Redesigning an antibody Fv against an Aspergillus inhibitor I9 domain, one design at a time

The target is the Inhibitor I9 domain-containing protein from Aspergillus subgen. Circumdati, possibly one domain of it: MPVIVYVADREMFRDDDSIFHEILASHGIQKGDYEVELYATFPMLIFDELSDDVISELETIEVVQIERVD
The starting antibody Fv, VH then VL: VH: QVQLVQSGAEVKKPGASVKVSCRASGYTFNNAGISWVRQAPGQGLEWMGWILAFPGTTDYSQKLQGRVTMTTDTSTNTVYMELRTLQSDDTAVYYCARYQLEKKKKGTYVRKLVWGQGTTVTVSS VL: DVVMTQSPLSLPVTLGQPASISCRSSQSLLDSNGDTYLNWFQQGPGQSPRRLIYKVSNRDSGVPDRFSGSGSGTDFTLKISRVEAEDVGVYYCMQSTLDPPTFGGGTKVEIK

The predicted pose of the binder on its target:
């Protein structure tokens, strides 16, 4: 199930050492494993699949919102 | 398919306000980002702002800051854009748009930007 | 704000022939991650805009492969390999690498 991850903080997205990237890295997710779409000022990361464990951890970040695509 | 249906045309006097609605159908309205763009007669497109439907985080063009407010009503799958203190140069067609990623078949996805039909706002004395 | 300059402003074309539209930005659109958020839109007469190309060279769903985008840095091009009657309209480039998102002034394509 595709998942769109919105990061409503560009600095958190750009900082490779942020908690956002730390969570992705802890699950083996690297740049290139997702696409980034930017048609507004906030990044959208597009995943073909994202496990519920990763989603739950990302949702602990206040500025992260997740849309599941049916 | 996702559709964005906007409210009807409006005629306003200088100094008034306008509130344009954009209702999503065909999908569950959730955390989607909605952009607003306007187009004055015979001119190009101008970005107005963006709203993340939940929790309602907004980002407005600096030109319009202080005059524009975008809000959502998740119970009706609707985003609103209100522009206050209207002047004649606010006469334009106002569009909402959202990103669409939709599964067609196993491993195949439709990727596009979906637009509302536009709302003409005319500001004249 | 990033100024997006398109040329030509008007492009009369012959059916079946190629067409090329240029877009230049006042600042580099390459971000720190190596991505470039340069988009192309098409707007037919009386219609809502339609995105054709995202991230320089990727076609949106349902966009015919006669449309292609290229470029880097500050210089970008949209090409139509064989113009068809339905390609008439105004074409806009748009950048979203830098805040705020900004559009070019448009290029009107018409059949001569």
């Amino acid at each position: 199930m595709p998942v769109i991850v919105y990061v409503a903080d560009r600095e958190m997205f750009r900082d490779d050492d942020s908690i956002f990237h730390e969570i992705l890295a802890s699950h083996g997710i690297q740049k290139g494993d997702y696409e980034v779409e930017l048609y507004a000022t906030f990044p959208m990361l597009i995943f073909d699949e994202l496990s519920d464990d990763v989603i739950s951890e990302l949702e602990t970040i206040e500025v992260v919102q997740i849309e599941r695509v049916d | 398919q996702v559709q964005l249906v906007q409210s009807g045309a409006e005629v306003k006097k200088p100094g008034a306000s306008v509130k344009v609605s954009c209702r999503a159908s065909g999908y569950t309205f959730n955390n989607a980002g909605i952009s607003w763009v306007r187009q004055a007669p015979g001119q190009g497109l101008e970005w107005m702002g963006w709203i993340l439907a939940f929790p309602g985080t907004t980002d407005y063009s600096q030109k319009l800051q202080g005059r524009v407010t975008m809000t959502t009503d998740t119970s009706t799958n609707t985003v609103y854009m209100e522009l206050r203190t209207l002047q004649s140069d606010d006469t334009a067609v106002y569009y909402c748009a959202r990103y669409q990623l939709e599964k067609k078949k196993k491993g195949t996805y439709v990727r596009k930007l979906v637009w509302g039909q536009g709302t003409t706002v005319t500001v004249s004395s | 704000d990033v100024v997006m300059t398109q040329s030509p402003l008007s492009l009369p074309v012959t059916l079946g022939q190629p067409a090329s539209i240029s877009c230049r930005s006042s600042q580099s659109l390459l971000d720190s991650n190596g991505d470039t958020y340069l988009n192309w839109f098409q707007q037919g007469p009386g219609q809502s805009p339609r995105r054709l190309i995202y991230k320089v060279s990727n076609r949106d769903s349902g966009v015919p492969d006669r449309f292609s985008g290229s470029g880097s840095g500050t210089d970008f091009t949209l090409k139509i390999s064989r113009v068809e009657a339905e390609d008439v309209g105004v074409y806009y480039c748009m950048q979203s690498t830098l805040d705020p998102p900004t559009f070019g002034g448009g290029t009107k394509v018409e059949i001569k």

Residues are numbered sequentially along each chain as shown. In the starting model, the binder lay across the target's strand residues Glu35 to Tyr39. VH Tyr99 sat among the target's Ile4, Glu37, Tyr39, Met44 and Ile46, and VH Arg111 formed a salt bridge with the target's Glu35. VL Tyr37 covered the target's Val36 and Leu38, while VL Asp99 paired with the target's Arg10. All structures and outcomes here are computed: a structure prediction model's interface score, not an assay, decided each verdict. Each design was compared with the parent sequence, meaning the best design up to that point.

1. The first design combined VH Phe54Leu + VH Arg111Lys. Predicted affinity was essentially unchanged, so the parent sequence stayed as it was. Phe54, in CDR-H2, had rested against the target's Gln65, and Leu54 made only slight contact there. In CDR-H3, Lys111 kept the salt bridge to the target's Glu35, probably because lysine carries the same positive charge as arginine.

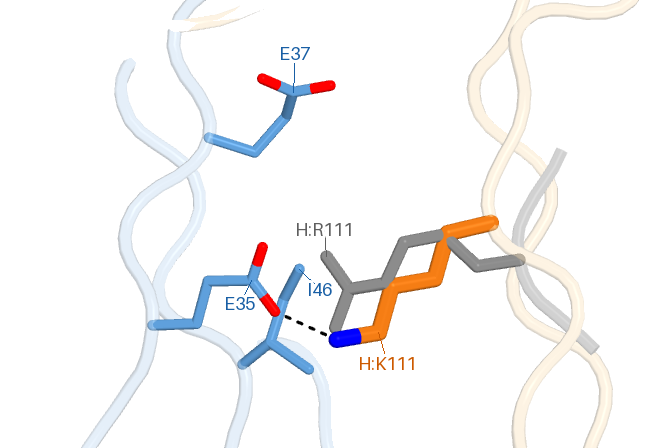
VH Arg111Lys near the target's Glu35, Glu37 and Ile46, with the old side chain in gray, the new one in orange and the target in blue. In every panel, a dashed line is a polar contact in that particular model; the text goes by what most predictions agree on, which may be fewer bonds.

2. The next design carried VH Lys103His + VH Arg111Gln + VL Ser32Tyr. It was expected to be a weaker binder, and none of the three was kept. His103, in CDR-H3, settled against the target's Asp70, but Gln111 lost the salt bridge to the target's Glu35. VL Tyr32, in CDR-L1, found no steady contact. A likely contributor is that neutral glutamine cannot replace a positive charge facing an acid, though the three replacements were not separated.

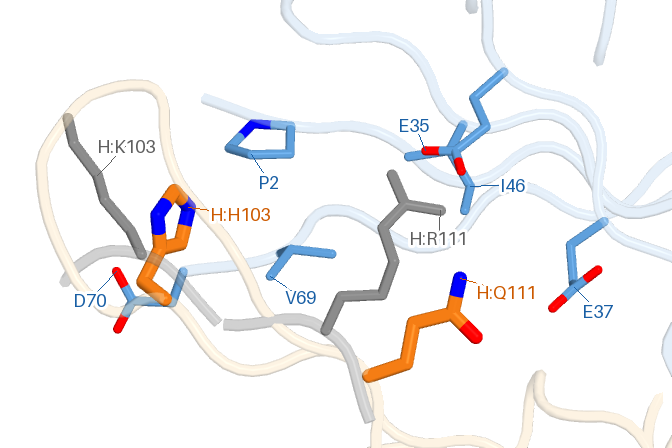
VH Arg111Gln and VH Lys103His, with the target's Pro2, Glu35, Glu37, Ile46, Val69 and Asp70.

3. VH Val110Tyr + VL Asn33Asp came out level with the parent sequence in the calculation, and was not carried forward. In CDR-L1, Asn33 had hydrogen-bonded to the target's Lys31; Asp33 made a salt bridge with it instead, as expected for opposite charges. VH residue 110, in CDR-H3, had no steady target contact before or after. Elsewhere, VH Gly33 lost its backbone hydrogen bond to the target's Tyr39, which may have offset any gain.

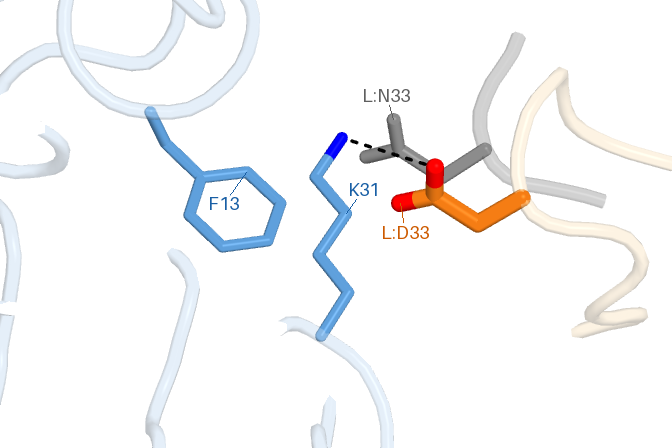
VL Asn33Asp beside the target's Phe13 and Lys31.

4. VL Asp99Glu, tested alone, was neither favored nor disfavored by the calculation, and the parent sequence was retained. This CDR-L3 residue kept its salt bridge with the target's Arg10, and the longer glutamate also touched the target's Thr41. Both side chains are acidic, which probably explains why the exchange was tolerated.

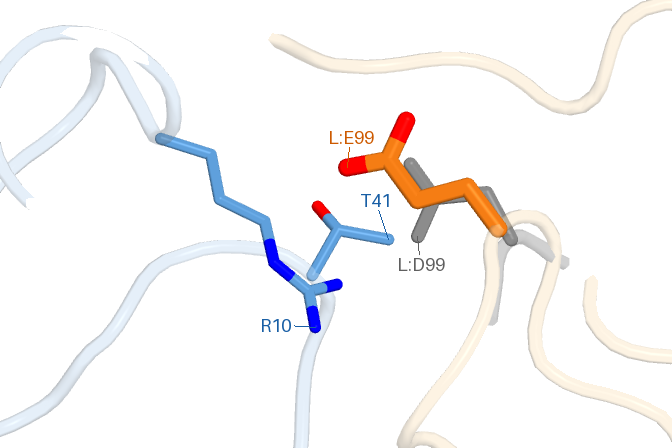
VL Asp99Glu facing the target's Arg10 and Thr41.

5. VH Ser35Arg + VH Trp50Phe was strongly disfavored by the calculation, with a large drop in predicted affinity, and was dropped. Ser35, in CDR-H1, had sat against the target's Tyr39; Trp50, in CDR-H2, had covered the target's Tyr6, Ala40 and Phe42. The model could not place either new side chain reliably. A large, charged arginine in place of a small serine is a plausible cause, but the pair was never separated.

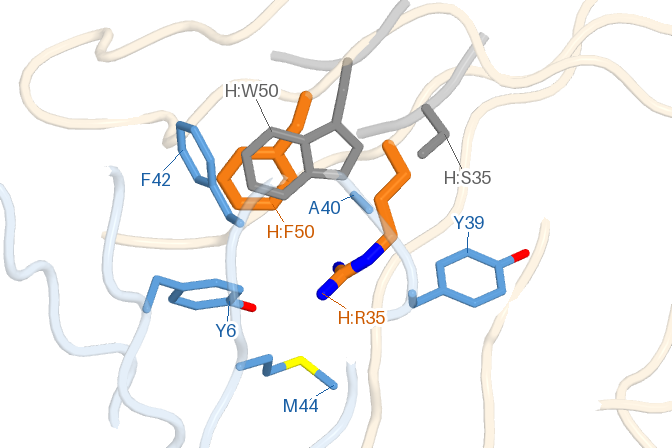
VH Trp50Phe and VH Ser35Arg near the target's Tyr6, Tyr39, Ala40, Phe42 and Met44.

6. With VH Leu52His + VH Tyr99Glu, predicted affinity was lower, and the parent sequence stood. His52, in CDR-H2, kept contact with the target's Gln65 but lost Tyr6. In CDR-H3, Glu99 touched only Tyr39 and Met44 of the five target residues Tyr99 had covered. Losing the aromatic surface, and placing an acid near the target's Glu37, probably both counted against it.

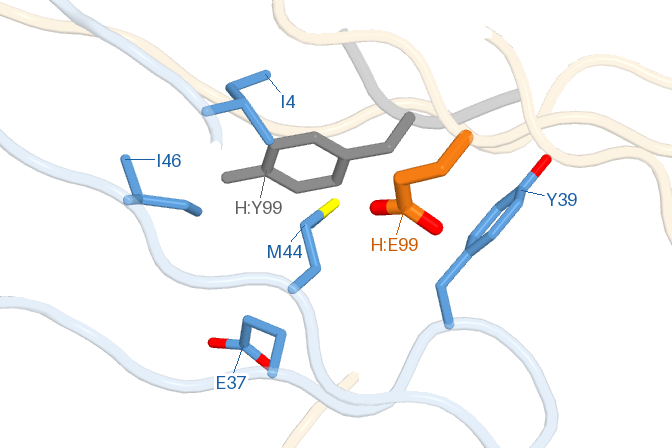
VH Tyr99Glu among the target's Ile4, Glu37, Tyr39, Met44 and Ile46.

7. VL Asn33Asp returned, this time as VL Asn33Asp + VL Tyr37Phe. The design was expected to be a stronger binder, and both replacements entered the new parent sequence. Asp33 again formed a salt bridge with the target's Lys31. Phe37, also in CDR-L1, still covered the target's Val36 and Leu38 and now reached Glu37 too. Phenylalanine is less polar than tyrosine, which may suit Val36 and Leu38, but the gain belongs to the pair.

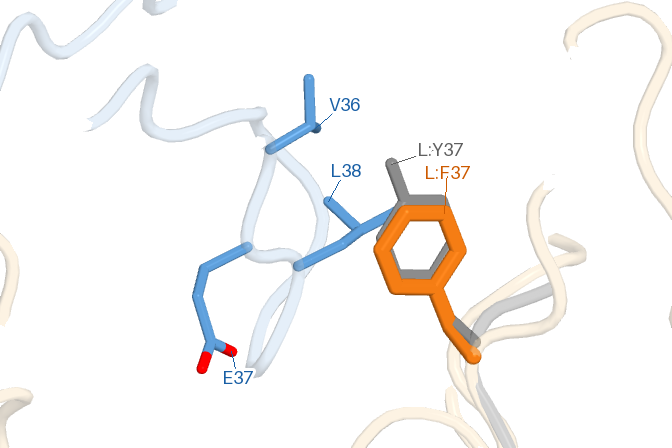
VL Tyr37Phe against the target's Val36, Glu37 and Leu38.

8. VH Tyr99Asn + VL Asp35Asn was disfavored by the calculation, and the parent sequence was unchanged. Asn99 kept only the target's Met44 from the cluster that Tyr99 had covered. VL residue 35, in CDR-L1, made only marginal contact with the target's Val36 in either form. The small, polar asparagine probably could not fill the tyrosine's place.

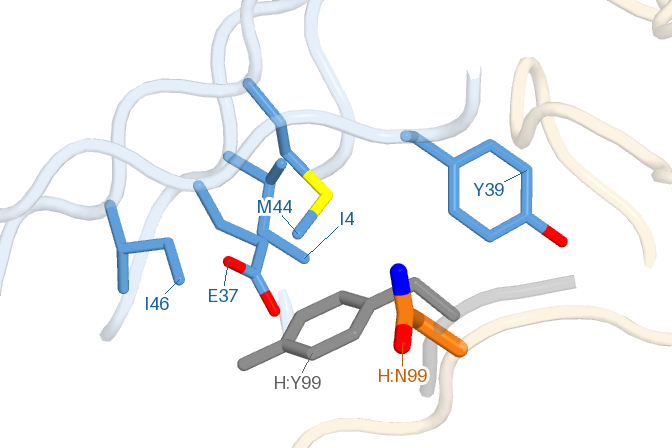
VH Tyr99Asn among the target's Ile4, Glu37, Tyr39, Met44 and Ile46.

9. Three VH replacements came together: Ala32Gly + Gly33Pro + Tyr109Lys. Predicted affinity was higher, and all three were carried forward. In CDR-H1, Gly32 gained a backbone hydrogen bond to the target's Gln65, while Pro33 gave up one to Tyr39 but lay against the target's Tyr6, Tyr39 and Phe42. In CDR-H3, Tyr109 had touched the target's Pro2; Lys109 instead formed a salt bridge with Asp48. That charge pairing is a reasonable source of gain, though the individual shares are unknown.

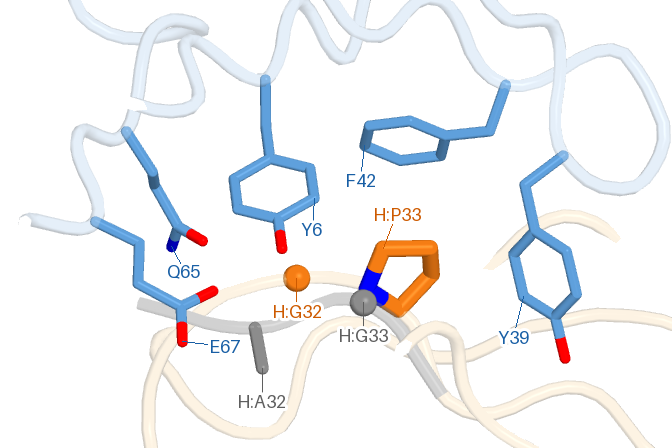
VH Gly33Pro and VH Ala32Gly near the target's Tyr6, Tyr39, Phe42, Gln65 and Glu67.

10. VH Phe54Trp + VL Asp33Trp was expected to be a weaker binder than the parent sequence, which was kept. Trp54 preserved the backbone hydrogen bond to the target's Gln65. VL Trp33 spread over the target's Phe13, His21, Lys31 and Val36, but the salt bridge with Lys31 was gone. The added contact apparently did not make up for the lost charge pair, if VL residue 33 was the cause.

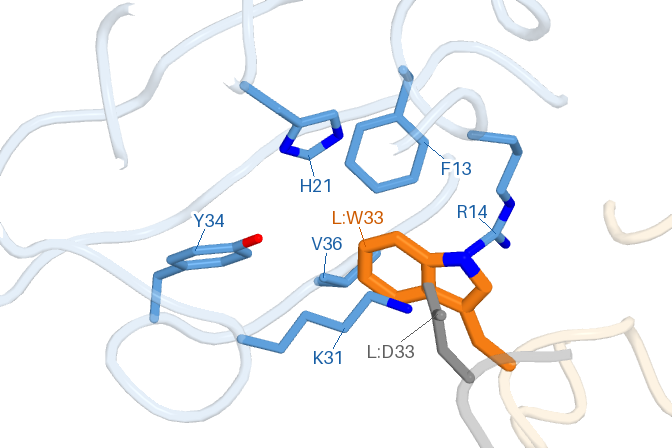
VL Asp33Trp near the target's Phe13, Arg14, His21, Lys31, Tyr34 and Val36.

11. VH Pro33Gly + VL Asp35Asn + VL Phe37Tyr left predicted affinity much where it was, so the parent sequence kept its own residues. Gly33 made only slight contact with the target's Tyr6 and Tyr39, yet VH Trp50 regained Tyr6 and Ala40. VL Tyr37 covered the same Val36, Glu37 and Leu38 as Phe37 had. Both are aromatic and similar in size, which fits the small effect.

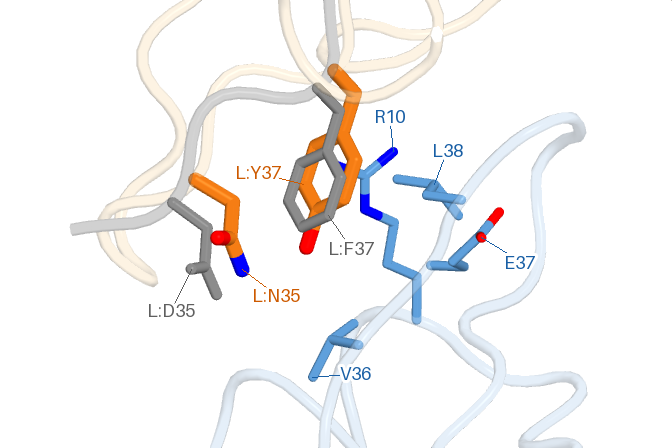
VL Phe37Tyr and VL Asp35Asn near the target's Arg10, Val36, Glu37 and Leu38.

12. VH Pro33Met + VL Met94Ile was heavily disfavored by the calculation, and the parent sequence remained. Met33 touched only the target's Phe42, losing Tyr6 and Tyr39, and the backbone hydrogen bonds from VH Gly32 and Phe54 to Gln65 disappeared. VL residue 94, in CDR-L3, went from marginal contact with the target's Ala40 to none. Methionine's longer side chain may have disturbed this loop, but the two replacements were not tested apart.

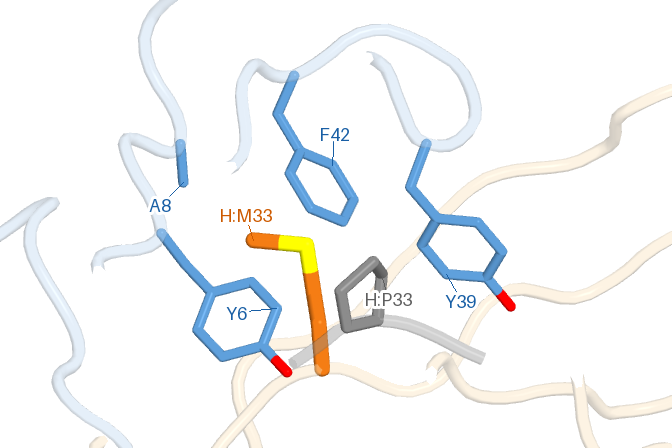
VH Pro33Met near the target's Tyr6, Ala8, Tyr39 and Phe42.

13. VH Gly32Asn, a lone replacement, lowered predicted affinity and was not adopted. Gly32's backbone hydrogen bond to the target's Gln65 was exchanged for one between Asn32 and the target's Glu67. One polar contact replaced another, so the contacts alone do not explain the loss; asparagine's extra bulk is a possible reason.

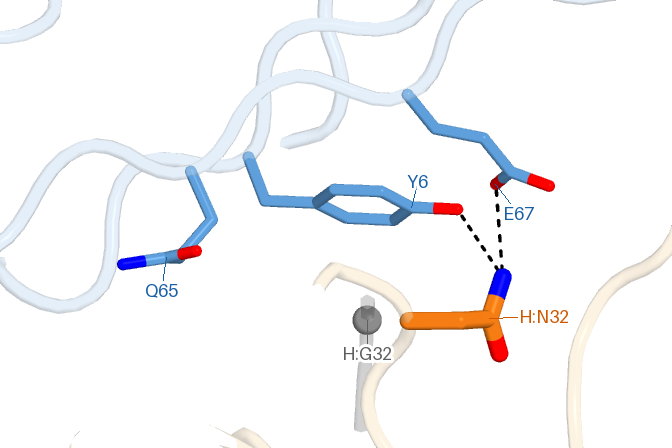
VH Gly32Asn near the target's Tyr6, Gln65 and Glu67.

14. VH Leu113Ile, also made alone, was favored by the calculation and joined the parent sequence. Both side chains, in CDR-H3, rested against the target's Tyr39. VH Tyr99 now touched Tyr39 as well, while VL Ser96 lost contact with Ala40. Leucine and isoleucine are equally greasy and differ only in shape, so the contacts give little explanation.

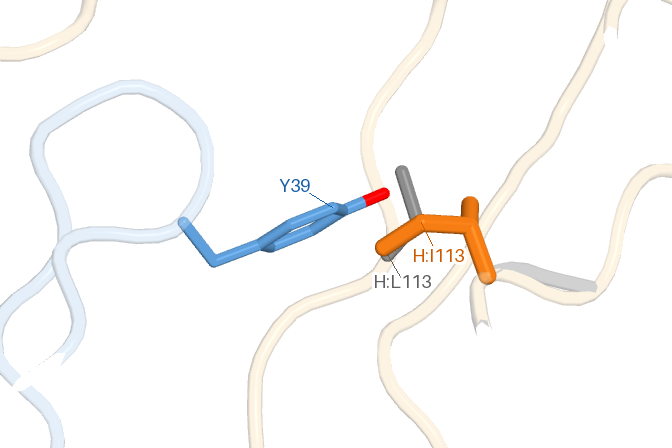
VH Leu113Ile against the target's Tyr39.

15. VH Lys103Arg made no real difference to predicted affinity, and the parent sequence kept Lys103. Arg103 stayed against the target's Pro2 and also reached Asp70, but VH Arg98 lost its hydrogen bond to the target's Tyr6. The positive charge was preserved, which probably explains the tolerance.

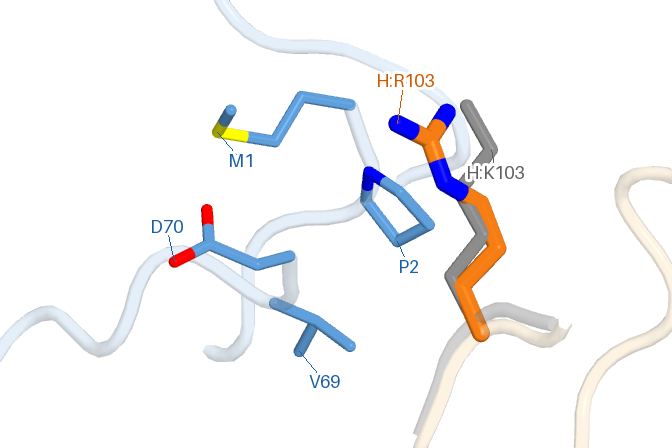
VH Lys103Arg near the target's Met1, Pro2, Val69 and Asp70.

The best design overall was therefore the parent sequence after VH Leu113Ile, which also carried VH Ala32Gly, Gly33Pro and Tyr109Lys with VL Asn33Asp and Tyr37Phe. Its predicted affinity was far higher than the starting antibody's. VH then VL: VH: QVQLVQSGAEVKKPGASVKVSCRASGYTFNNGPISWVRQAPGQGLEWMGWILAFPGTTDYSQKLQGRVTMTTDTSTNTVYMELRTLQSDDTAVYYCARYQLEKKKKGTKVRKIVWGQGTTVTVSS VL: DVVMTQSPLSLPVTLGQPASISCRSSQSLLDSDGDTFLNWFQQGPGQSPRRLIYKVSNRDSGVPDRFSGSGSGTDFTLKISRVEAEDVGVYYCMQSTLDPPTFGGGTKVEIK

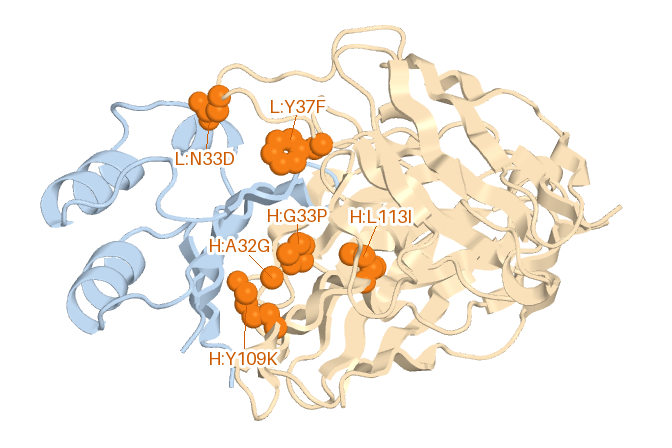
The whole final complex, with the target in pale blue, the binder in pale orange and the side chains that differ from the start as orange spheres.

What this target wants, as far as the predictions go, is an aromatic center ringed by matched charges. They favor tyrosine at VH 99, over the target's Tyr39 and Met44; glutamate and asparagine there both came in weaker designs, each with a partner replacement. An aromatic residue suits VL 37, where phenylalanine and tyrosine seemed nearly interchangeable.

For the target's acids, the predictions favor a positive charge at VH 111, where lysine stood in for arginine but glutamine came in a weaker design. Lysine at VH 109, facing Glu35 and Asp48 in the final model, looks useful, though it arrived with two other replacements. For the target's bases, they favor an acid at VL 99 facing Arg10, and probably aspartate at VL 33 facing Lys31.

In CDR-H1, glycine is preferred to asparagine at VH 32, while VH 33 seems to accept proline or glycine. Isoleucine modestly suits VH 113. The predictions advise against methionine at VH 33 and against changing VH Ser35 and Trp50 together to arginine and phenylalanine, although neither warning can be pinned on a single residue.